Q: The target is the knottin scorpion toxin-like domain-containing protein from Triticinae.

Target sequence: MESKAILLCLMLILQLGNSIHVEQCRQEASFTSPNCTKATCQSACQKSWGDDVLHVVCRITGITLETCYCIVCA

Starting antibody Fv, numbered sequentially along its heavy (H:) and light (L:) chains: VH: QVQLQESGAELMKPGASVKLSCKTSGYTFTDFEMEWLKQRPGHGLEWVGEINPERGTAKYNEKFKGRATFTADTSSNMAYMQLSSLTTEDSAIYYCARLDRDYLGAFDYWGQGTSVTVSS VL: DIVMTQSPSSLSVSAGEKVTLSCKSSQSLYFELAEADFLAWYQQKPGQAPKLLIYGASNRYSGVPDRFTGSGSGTDFTLTISSVQAEDLAVYYCQNLATKRPTFGAGTKLELK

Predicted structure:
Amino acid sequence: MESKAILLCLMLILQLGNSIHVEQCRQEASFTSPNCTKATCQSACQKSWGDDVLHVVCRITGITLETCYCIVCA
Amino acid sequence: QVQLQESGAELMKPGASVKLSCKTSGYTFTDFEMEWLKQRPGHGLEWVGEINPERGTAKYNEKFKGRATFTADTSSNMAYMQLSSLTTEDSAIYYCARLDRDYLGAFDYWGQGTSVTVSS
Amino acid sequence: DIVMTQSPSSLSVSAGEKVTLSCKSSQSLYFELAEADFLAWYQQKPGQAPKLLIYGASNRYSGVPDRFTGSGSGTDFTLTISSVQAEDLAVYYCQNLATKRPTFGAGTKLELK
């Protein structure tokens, strides 16, 4: 009795998950180096993700180290 | 100094097509995406789409897909927007604007706007 | 699409007053690894194209007076004008840049008494 209700809820949740599609942008780390510029970050992100790249960001992430992040939207 | 100069006002009939231009100067045209925007009186700004003039690739707002076409002429530093199957809902001011990655993708320079009026 | 909600829709103030304009997004504009909010503010004076004021939620664009301050993160953003000048008569728009389709708020119209 309770087991059937739990199985039905799990199947409905799986169906809702499969039918729910939301295009989302995500963050991808590209490289870490002592020198990240908008140009090098853009080039690396576009090489990996092409036209799906929305933004690129260089951020200080360590002592004398910077990380290039790609904002990617499929 | 960066300038975006748009073409003059257009008076159009329903069902026609219009082609708007945006002449750029003062920067390397192929280094920046060009954005197109629509503004109706009493309404906010609506994104029409963008073109990458280096690659010639465009992205369109779904509301305008199939009716809007972007092109770029890198020899003359001109961006163009063609809008077909015009209706009175297309009456608006249309802007070209430059996307600048140095400002996190904000639009740092805008044309003066082109008024398009569609009336029967 | 991310819905951008601005308030108030208009306000009327005297020169020298401090004003605070609100912009709220239906989804977060913040990317935690990049440590950036993709939110811009624009000023549109009557008969003119918009001009960039603020990028990344809180960074003043070149040439923008110090009286303009952007603040907030995630879904709640504020533009503050510390002492309104006559030339600040305009409509102010916030813009989402965190998704493929940029979206704008409906604007806040600032009028001087």

A: All structures and outcomes here come from computational prediction rather than measurement.

Q: L:Ala34 lies against the target's Val57, with a backbone hydrogen bond to Gln27, and L:Phe38 rests on the target's His55 and Ile71. Is binding better after L:alanine 34 to glycine and L:phenylalanine 38 to leucine, or not?

A: Not. It's predicted to be far worse, and no reliable pose emerges. Both substitutions take nonpolar surface away from the target's strands, which may be the cause. The starting sequence remains the best design so far.

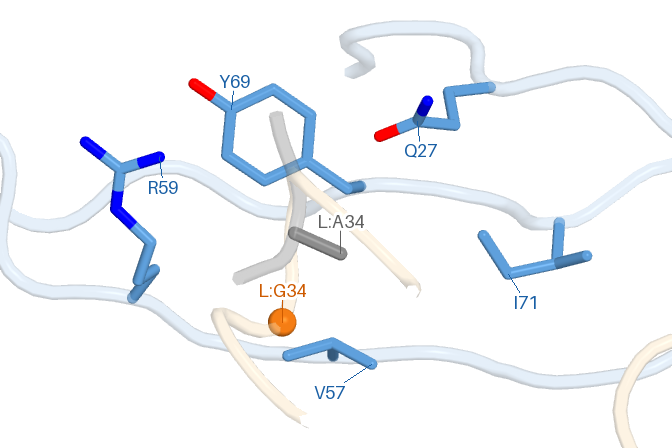
L:alanine 34 to glycine, laid onto the earlier pose near the target's Gln27 and Val57, with the old side chain gray, the new one orange and target residues blue. The close-ups each come from a single predicted structure, whose polar contacts are dashed; the text goes by what most predictions agree on, which may be fewer bonds.

Q: H:Arg55 forms a salt bridge with the target's Asp51, and H:Arg101 hydrogen-bonds to Gln42 and the Leu54 backbone. Are H:arginine 55 to histidine and H:arginine 101 to threonine worth it?

A: Not for binding; little change is expected, and neither is kept. H:His55 has no stable contact, while H:Thr101 touches the target's Lys38. Neither arginine seems essential.

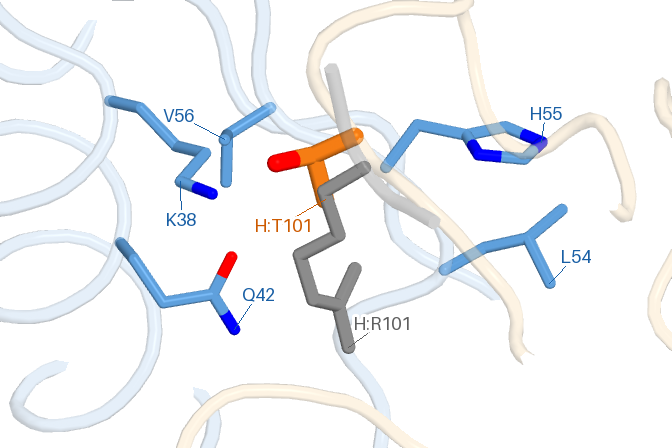
H:arginine 101 to threonine, with the target's Lys38, Gln42 and Leu54.

Q: L:Glu32 hydrogen-bonds to the target's Gln27, and the L:Leu97 backbone to His55. What are L:glutamate 32 to asparagine and L:leucine 97 to lysine likely to do to binding?

A: Likely diminish it, so the pair is dropped. L:Asn32 still bonds to Gln27 and adds a backbone bond to Arg59, but L:Lys97 lies against Leu54 without the His55 bond. H:Arg101 and L:Ala34 also lose contacts, which new heavy-chain contacts with the target's Asp51 and Asp52 apparently cannot offset.

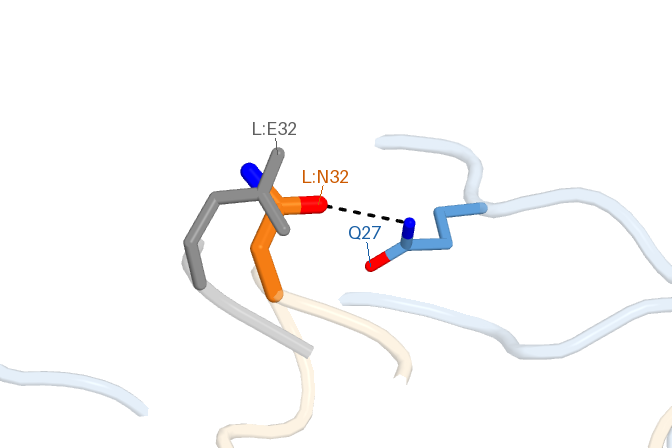
L:glutamate 32 to asparagine, with the target's Gln27.

Q: L:Leu33 sits against the target's Gln27 and Tyr69, with backbone bonds to Gln27 and Arg59, while L:Thr99 grazes Cys25 and Leu54. Are L:leucine 33 to phenylalanine and L:threonine 99 to valine expected to increase affinity?

A: No; a decrease is expected, and both are set aside. L:Phe33 keeps the same contacts and L:Val99 stays peripheral. H:Arg101 loses its bond to the target's Leu54, but other bonds appear, so the contacts don't clearly explain the decline.

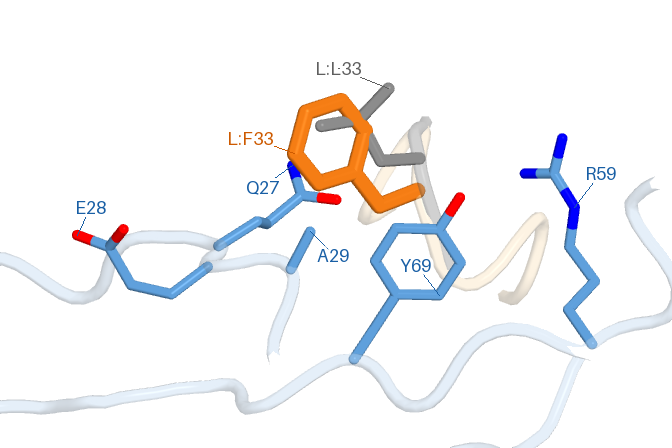
L:leucine 33 to phenylalanine, with the target's Gln27, Arg59 and Tyr69.

Q: H:Arg101 reaches the target's Gln42 and Leu54, and L:Phe31 covers Cys25, Gln27 and Ile71. Does the variant with H:arginine 101 to glutamine and L:phenylalanine 31 to leucine show enhanced affinity over the best design so far?

A: No, predicted affinity is comparable, so it isn't adopted. H:Gln101 settles against the target's Lys38, His55 and Val56, hydrogen-bonding to His55 and the strand's backbone. L:Leu31 makes only glancing contact, and L:Phe38 loses Ile71. A heavy-chain gain may be cancelling a light-chain loss.

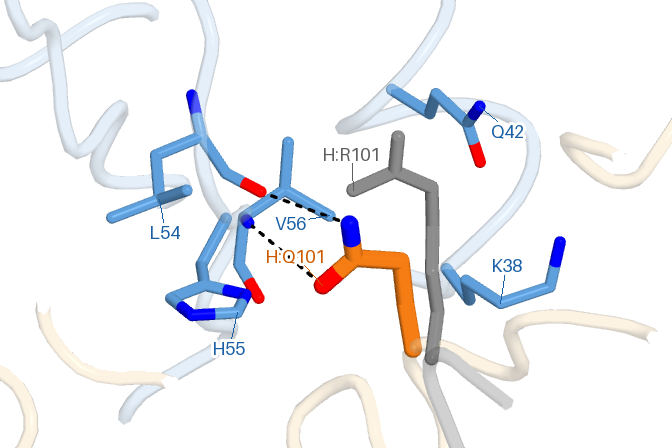
H:arginine 101 to glutamine, with the target's Lys38, Leu54, His55 and Val56.

Q: H:Thr57 brushes the target's Asp51. L:Lys100 forms a salt bridge with Glu23, touches Cys73 and bonds to the Ala74 backbone. Which direction does affinity move with H:threonine 57 to alanine and L:lysine 100 to proline?

A: Nowhere; it's predicted to stay about level, and neither is retained. H:Ala57 has no lasting contact, and L:Pro100 keeps only Cys73. The lysine's polar bonds may add little because water competes for them.

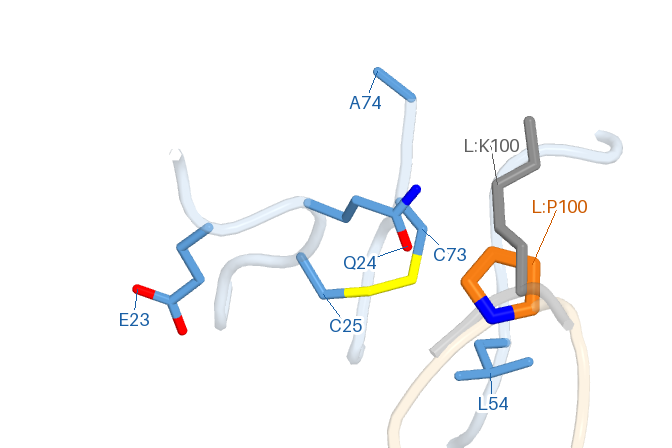
L:lysine 100 to proline, with the target's Glu23, Cys73 and Ala74.

Q: H:Gly105 only skims the target's His55, and H:Arg101 still bonds to Gln42 and Leu54. Is binding better after H:arginine 101 to aspartate and H:glycine 105 to tyrosine, or not?

A: Not better; it's predicted to be about the same, so the design stays as it is. H:Asp101 meets the target's Lys38, and H:Tyr105 lies on His55 and bonds to the Val56 backbone. However, H:Arg55 and H:Lys59 lose their bonds to Asp51, and L:Asp1 nears the like-charged Glu23, perhaps offsetting the gains.

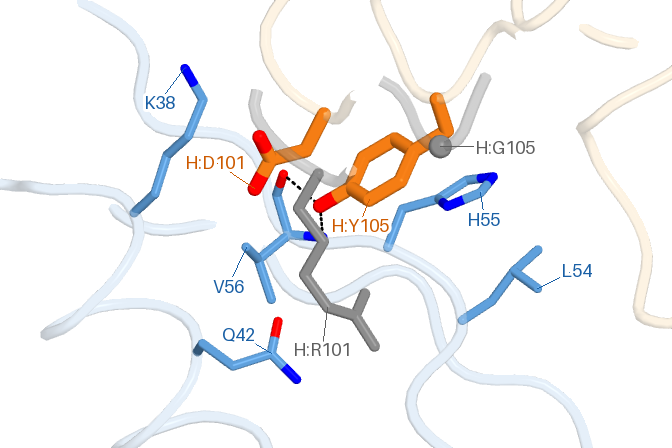
H:arginine 101 to aspartate and H:glycine 105 to tyrosine, with the target's Lys38, His55 and Val56.

Q: H:Leu104 grazes the target's His55, L:Ala34 contacts Gln27 and Val57, and the L:Leu97 backbone bonds to His55. Is it worth making H:leucine 104 to isoleucine, L:alanine 34 to methionine and L:leucine 97 to aspartate?

A: Probably not; binding is predicted to fall sharply, with no dependable pose, and all are discarded. A charge at L:97 might be costly to bury beside the target's strand, but any of the three could be responsible.

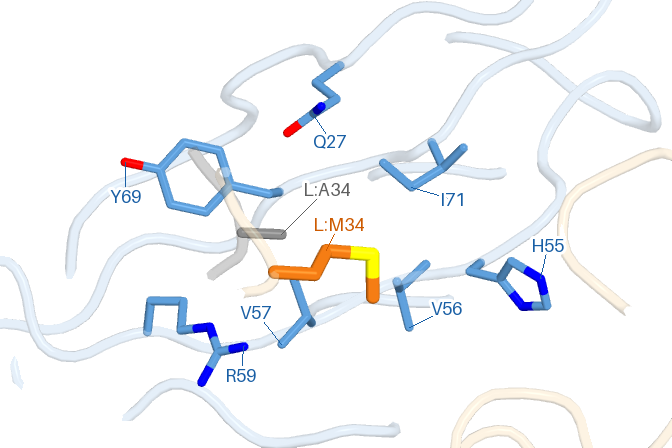
L:alanine 34 to methionine, with the target's Gln27, Val57, Tyr69 and Ile71.

Q: L:Ala34 sits on the target's Val57, and L:Lys100 engages Glu23, Cys73 and Ala74. What are L:alanine 34 to glutamate and L:lysine 100 to valine likely to do to binding?

A: Likely diminish it greatly. The prediction finds no convincing pose, and the pair is dropped. Since losing the lysine is tolerated in the proline variant, suspicion falls more on the glutamate, which would put a charge against a nonpolar patch.

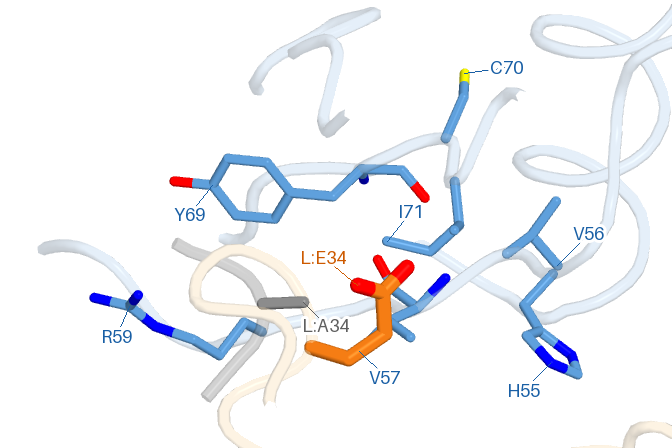
L:alanine 34 to glutamate, laid onto the earlier pose near the target's Val57, Tyr69 and Ile71.

Q: H:Asn52 has no stable target contact, L:Phe31 covers Cys25, Gln27 and Ile71, and L:Glu32 bonds to Gln27. Are H:asparagine 52 to serine, L:phenylalanine 31 to tyrosine and L:glutamate 32 to isoleucine expected to increase affinity?

A: Yes, an increase is expected, and this becomes the best design so far. L:Tyr31 preserves the ring's contacts, L:Ile32 only brushes Gln27 and Arg59, and H:Ser52 has no steady partner. The contacts don't account for the gain, and no single substitution can take the credit.

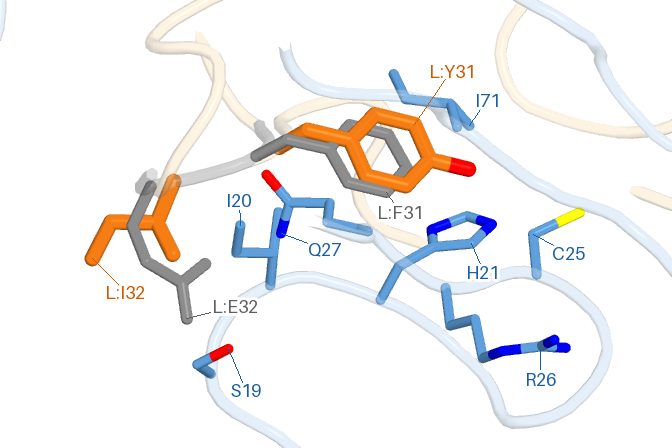
L:phenylalanine 31 to tyrosine and L:glutamate 32 to isoleucine, with the target's Cys25, Gln27 and Ile71.

Q: L:Gln27 has no lasting target contact, while L:Ala34 touches the target's Gln27 and Val57. Does the variant with L:glutamine 27 to methionine and L:alanine 34 to leucine show enhanced affinity?

A: No, it's modelled as comparable and isn't carried forward. L:Met27 finds no partner. L:Leu34 spreads over the target's Gln27, Val57, Tyr69 and Ile71, but gives up the backbone bond to Gln27. The site evidently has room for a larger nonpolar group, without obviously rewarding it.

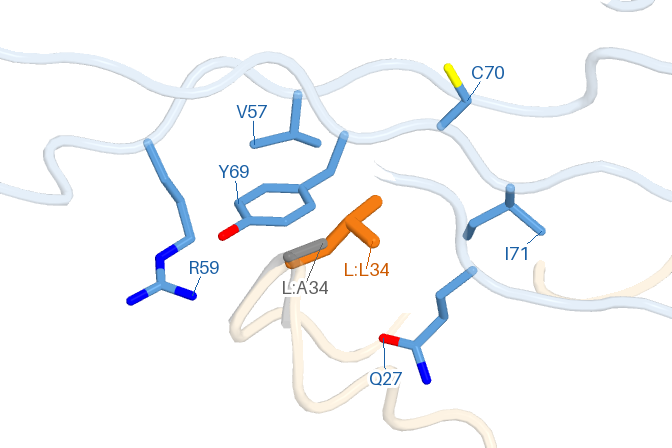
L:alanine 34 to leucine, with the target's Gln27, Val57, Tyr69 and Ile71.

Q: L:Tyr31 lies on the target's Cys25, Gln27 and Ile71, and L:Phe38 on His55 and Ile71. Which direction does affinity move with L:tyrosine 31 to valine and L:phenylalanine 38 to glycine?

A: Steeply downward in the prediction, which gives no trustworthy pose, so neither is kept. Removing both rings probably leaves the surface around Ile71 uncovered.

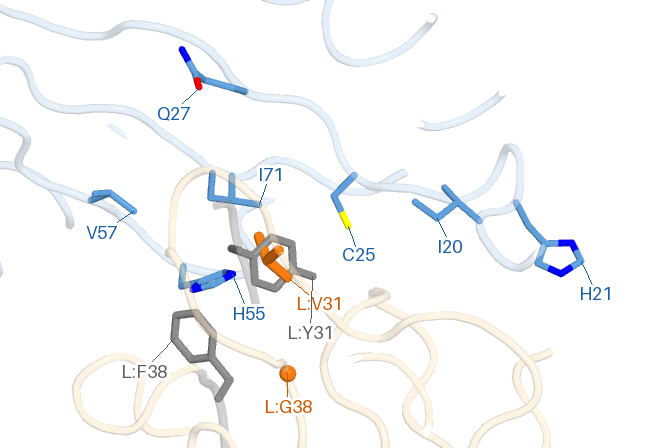
L:tyrosine 31 to valine and L:phenylalanine 38 to glycine, with the target's Cys25, His55 and Ile71.

Q: H:Arg101 now contacts only the target's Gln42, and H:Ala106 has no steady partner. Is binding better after H:arginine 101 to glutamate and H:alanine 106 to glycine, or not?

A: Better, yes, by prediction, and both join the best design so far. H:Glu101 nestles against the target's Lys38, His55 and Val56 and hydrogen-bonds to His55. H:Asp100 gains a salt bridge with Lys38, and H:Leu104 reaches Val57. An acid of this length plausibly suits the space between Lys38 and His55, though H:Gly106, without touching the target, may help the loop settle.

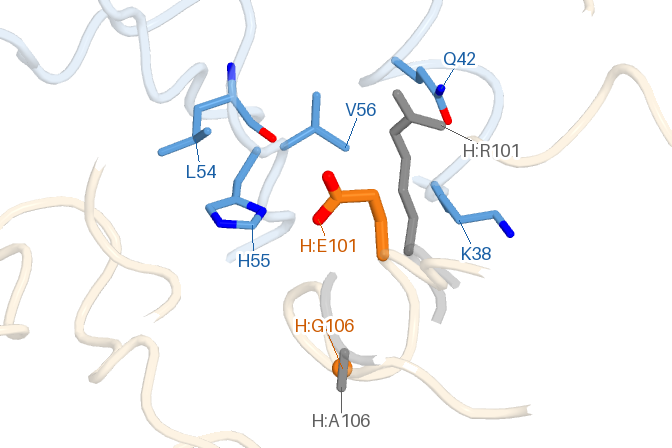
H:arginine 101 to glutamate and H:alanine 106 to glycine, with the target's Lys38, His55 and Val56.

Q: L:Phe38 now spans the target's His55, Val57 and Ile71, while L:Thr99 skims Cys25 and Leu54. Are L:phenylalanine 38 to glutamine and L:threonine 99 to methionine worth it?

A: Probably not; a large fall in binding is predicted, with no reliable pose, and both are dropped. Every replacement of L:Phe38 has gone this way, suggesting that this patch needs the broad ring, although each comes with a second substitution.

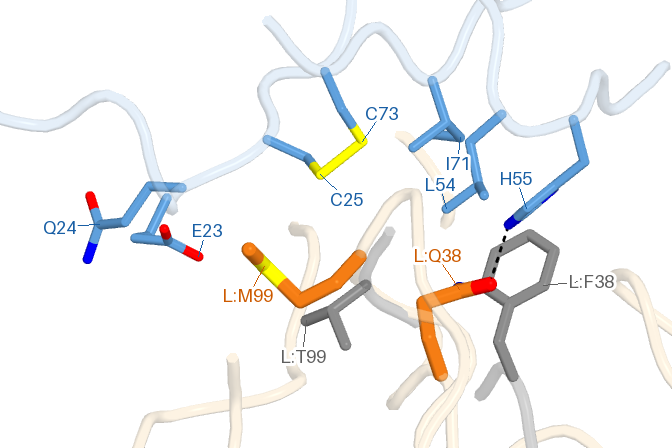
L:phenylalanine 38 to glutamine and L:threonine 99 to methionine, with the target's Cys25, Leu54, His55 and Ile71.

Q: H:Glu101 contacts the target's Lys38, His55 and Val56, and the L:Leu97 backbone bonds to His55. What are H:glutamate 101 to aspartate and L:leucine 97 to lysine likely to do to binding?

A: Likely diminish it, so neither is adopted. Both new residues bond to His55, but the shorter H:Asp101 no longer rests on Lys38, and H:Leu104 and L:Phe38 lose Val57. Looser packing may explain it. L:Lys97 also appears in an earlier round with a predicted decline, so it may share the blame.

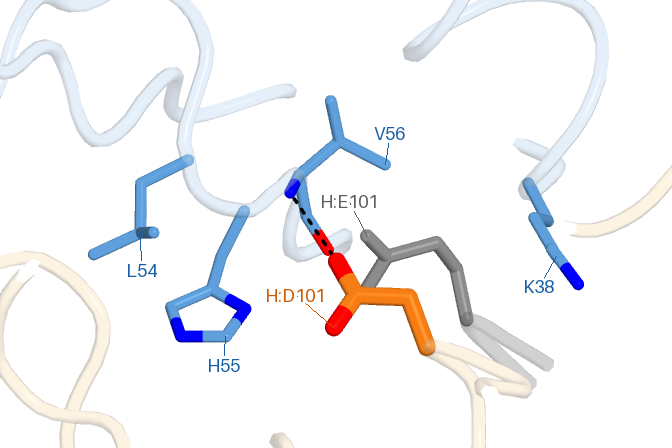
H:glutamate 101 to aspartate, with the target's Lys38, His55 and Val56.

Q: H:Glu54 grazes the target's Gln46, and L:Ala34 touches Val57 with a backbone bond to Gln27. Are H:glutamate 54 to lysine and L:alanine 34 to proline expected to increase affinity?

A: Yes, an increase is expected, and both are kept. H:Lys54 still only grazes Gln46. L:Pro34 lies against Val57 and Tyr69 and loses its bond to Gln27, while the L:Ile32 backbone gains one. Proline may stiffen the loop in a suitable shape, but the charge reversal at H:54 could also contribute.

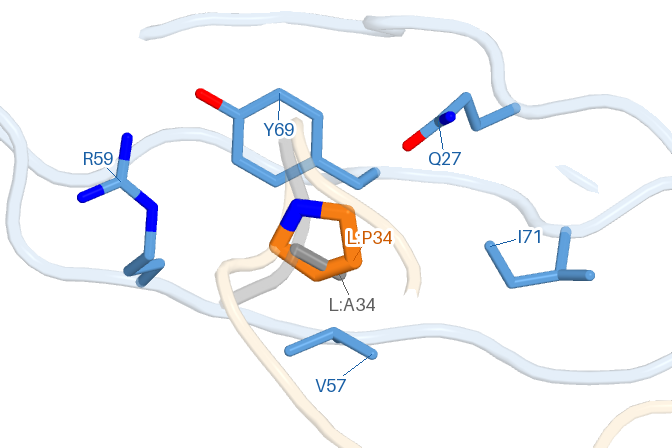
L:alanine 34 to proline, with the target's Gln27, Val57 and Tyr69.

Q: Which design is best overall?

A: That last variant, which is predicted to bind far better than the start, with a confidently modelled interface. It carries H:Ser52, H:Lys54, H:Glu101, H:Gly106, L:Tyr31, L:Ile32 and L:Pro34.

Final sequence: VH: QVQLQESGAELMKPGASVKLSCKTSGYTFTDFEMEWLKQRPGHGLEWVGEISPKRGTAKYNEKFKGRATFTADTSSNMAYMQLSSLTTEDSAIYYCARLDEDYLGGFDYWGQGTSVTVSS VL: DIVMTQSPSSLSVSAGEKVTLSCKSSQSLYYILPEADFLAWYQQKPGQAPKLLIYGASNRYSGVPDRFTGSGSGTDFTLTISSVQAEDLAVYYCQNLATKRPTFGAGTKLELK

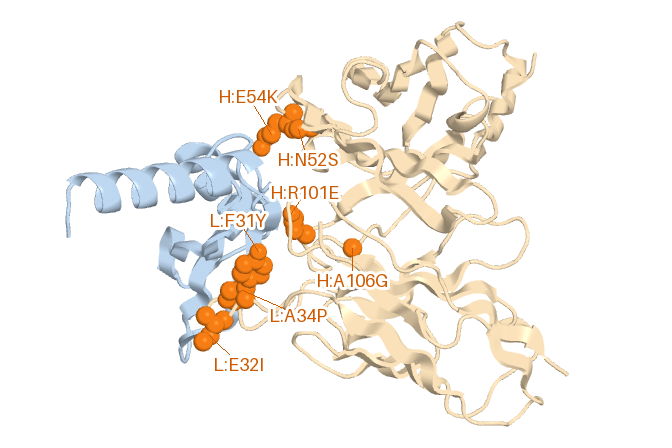
The whole final complex, with the target pale blue, the binder pale orange and the side chains that differ from the start as orange spheres.

Q: What does this target want from a binder?

A: The predictions favor nonpolar cover from the first light-chain loop over the target's Gln27, His55, Val57, Tyr69 and Ile71. That means phenylalanine at L:38, an aromatic ring at L:31, leucine at L:33 and a compact nonpolar residue, preferably proline, at L:34. Backbone bonds from this loop to Gln27 and Arg59, and a salt bridge from L:Glu35 to Arg59, complete the patch.

On the heavy chain, they favor acidic residues at H:100 to H:102 around the target's Lys38, with glutamate at H:101 also reaching His55. The salt bridge from H:Arg55 to Asp51 and the polar bonds of L:Lys100 look more dispensable.

They argue against losing the ring at L:38, putting a charge at L:97, or using glycine, glutamate or methionine at L:34. Since every round combines substitutions, these preferences for individual positions remain inferences.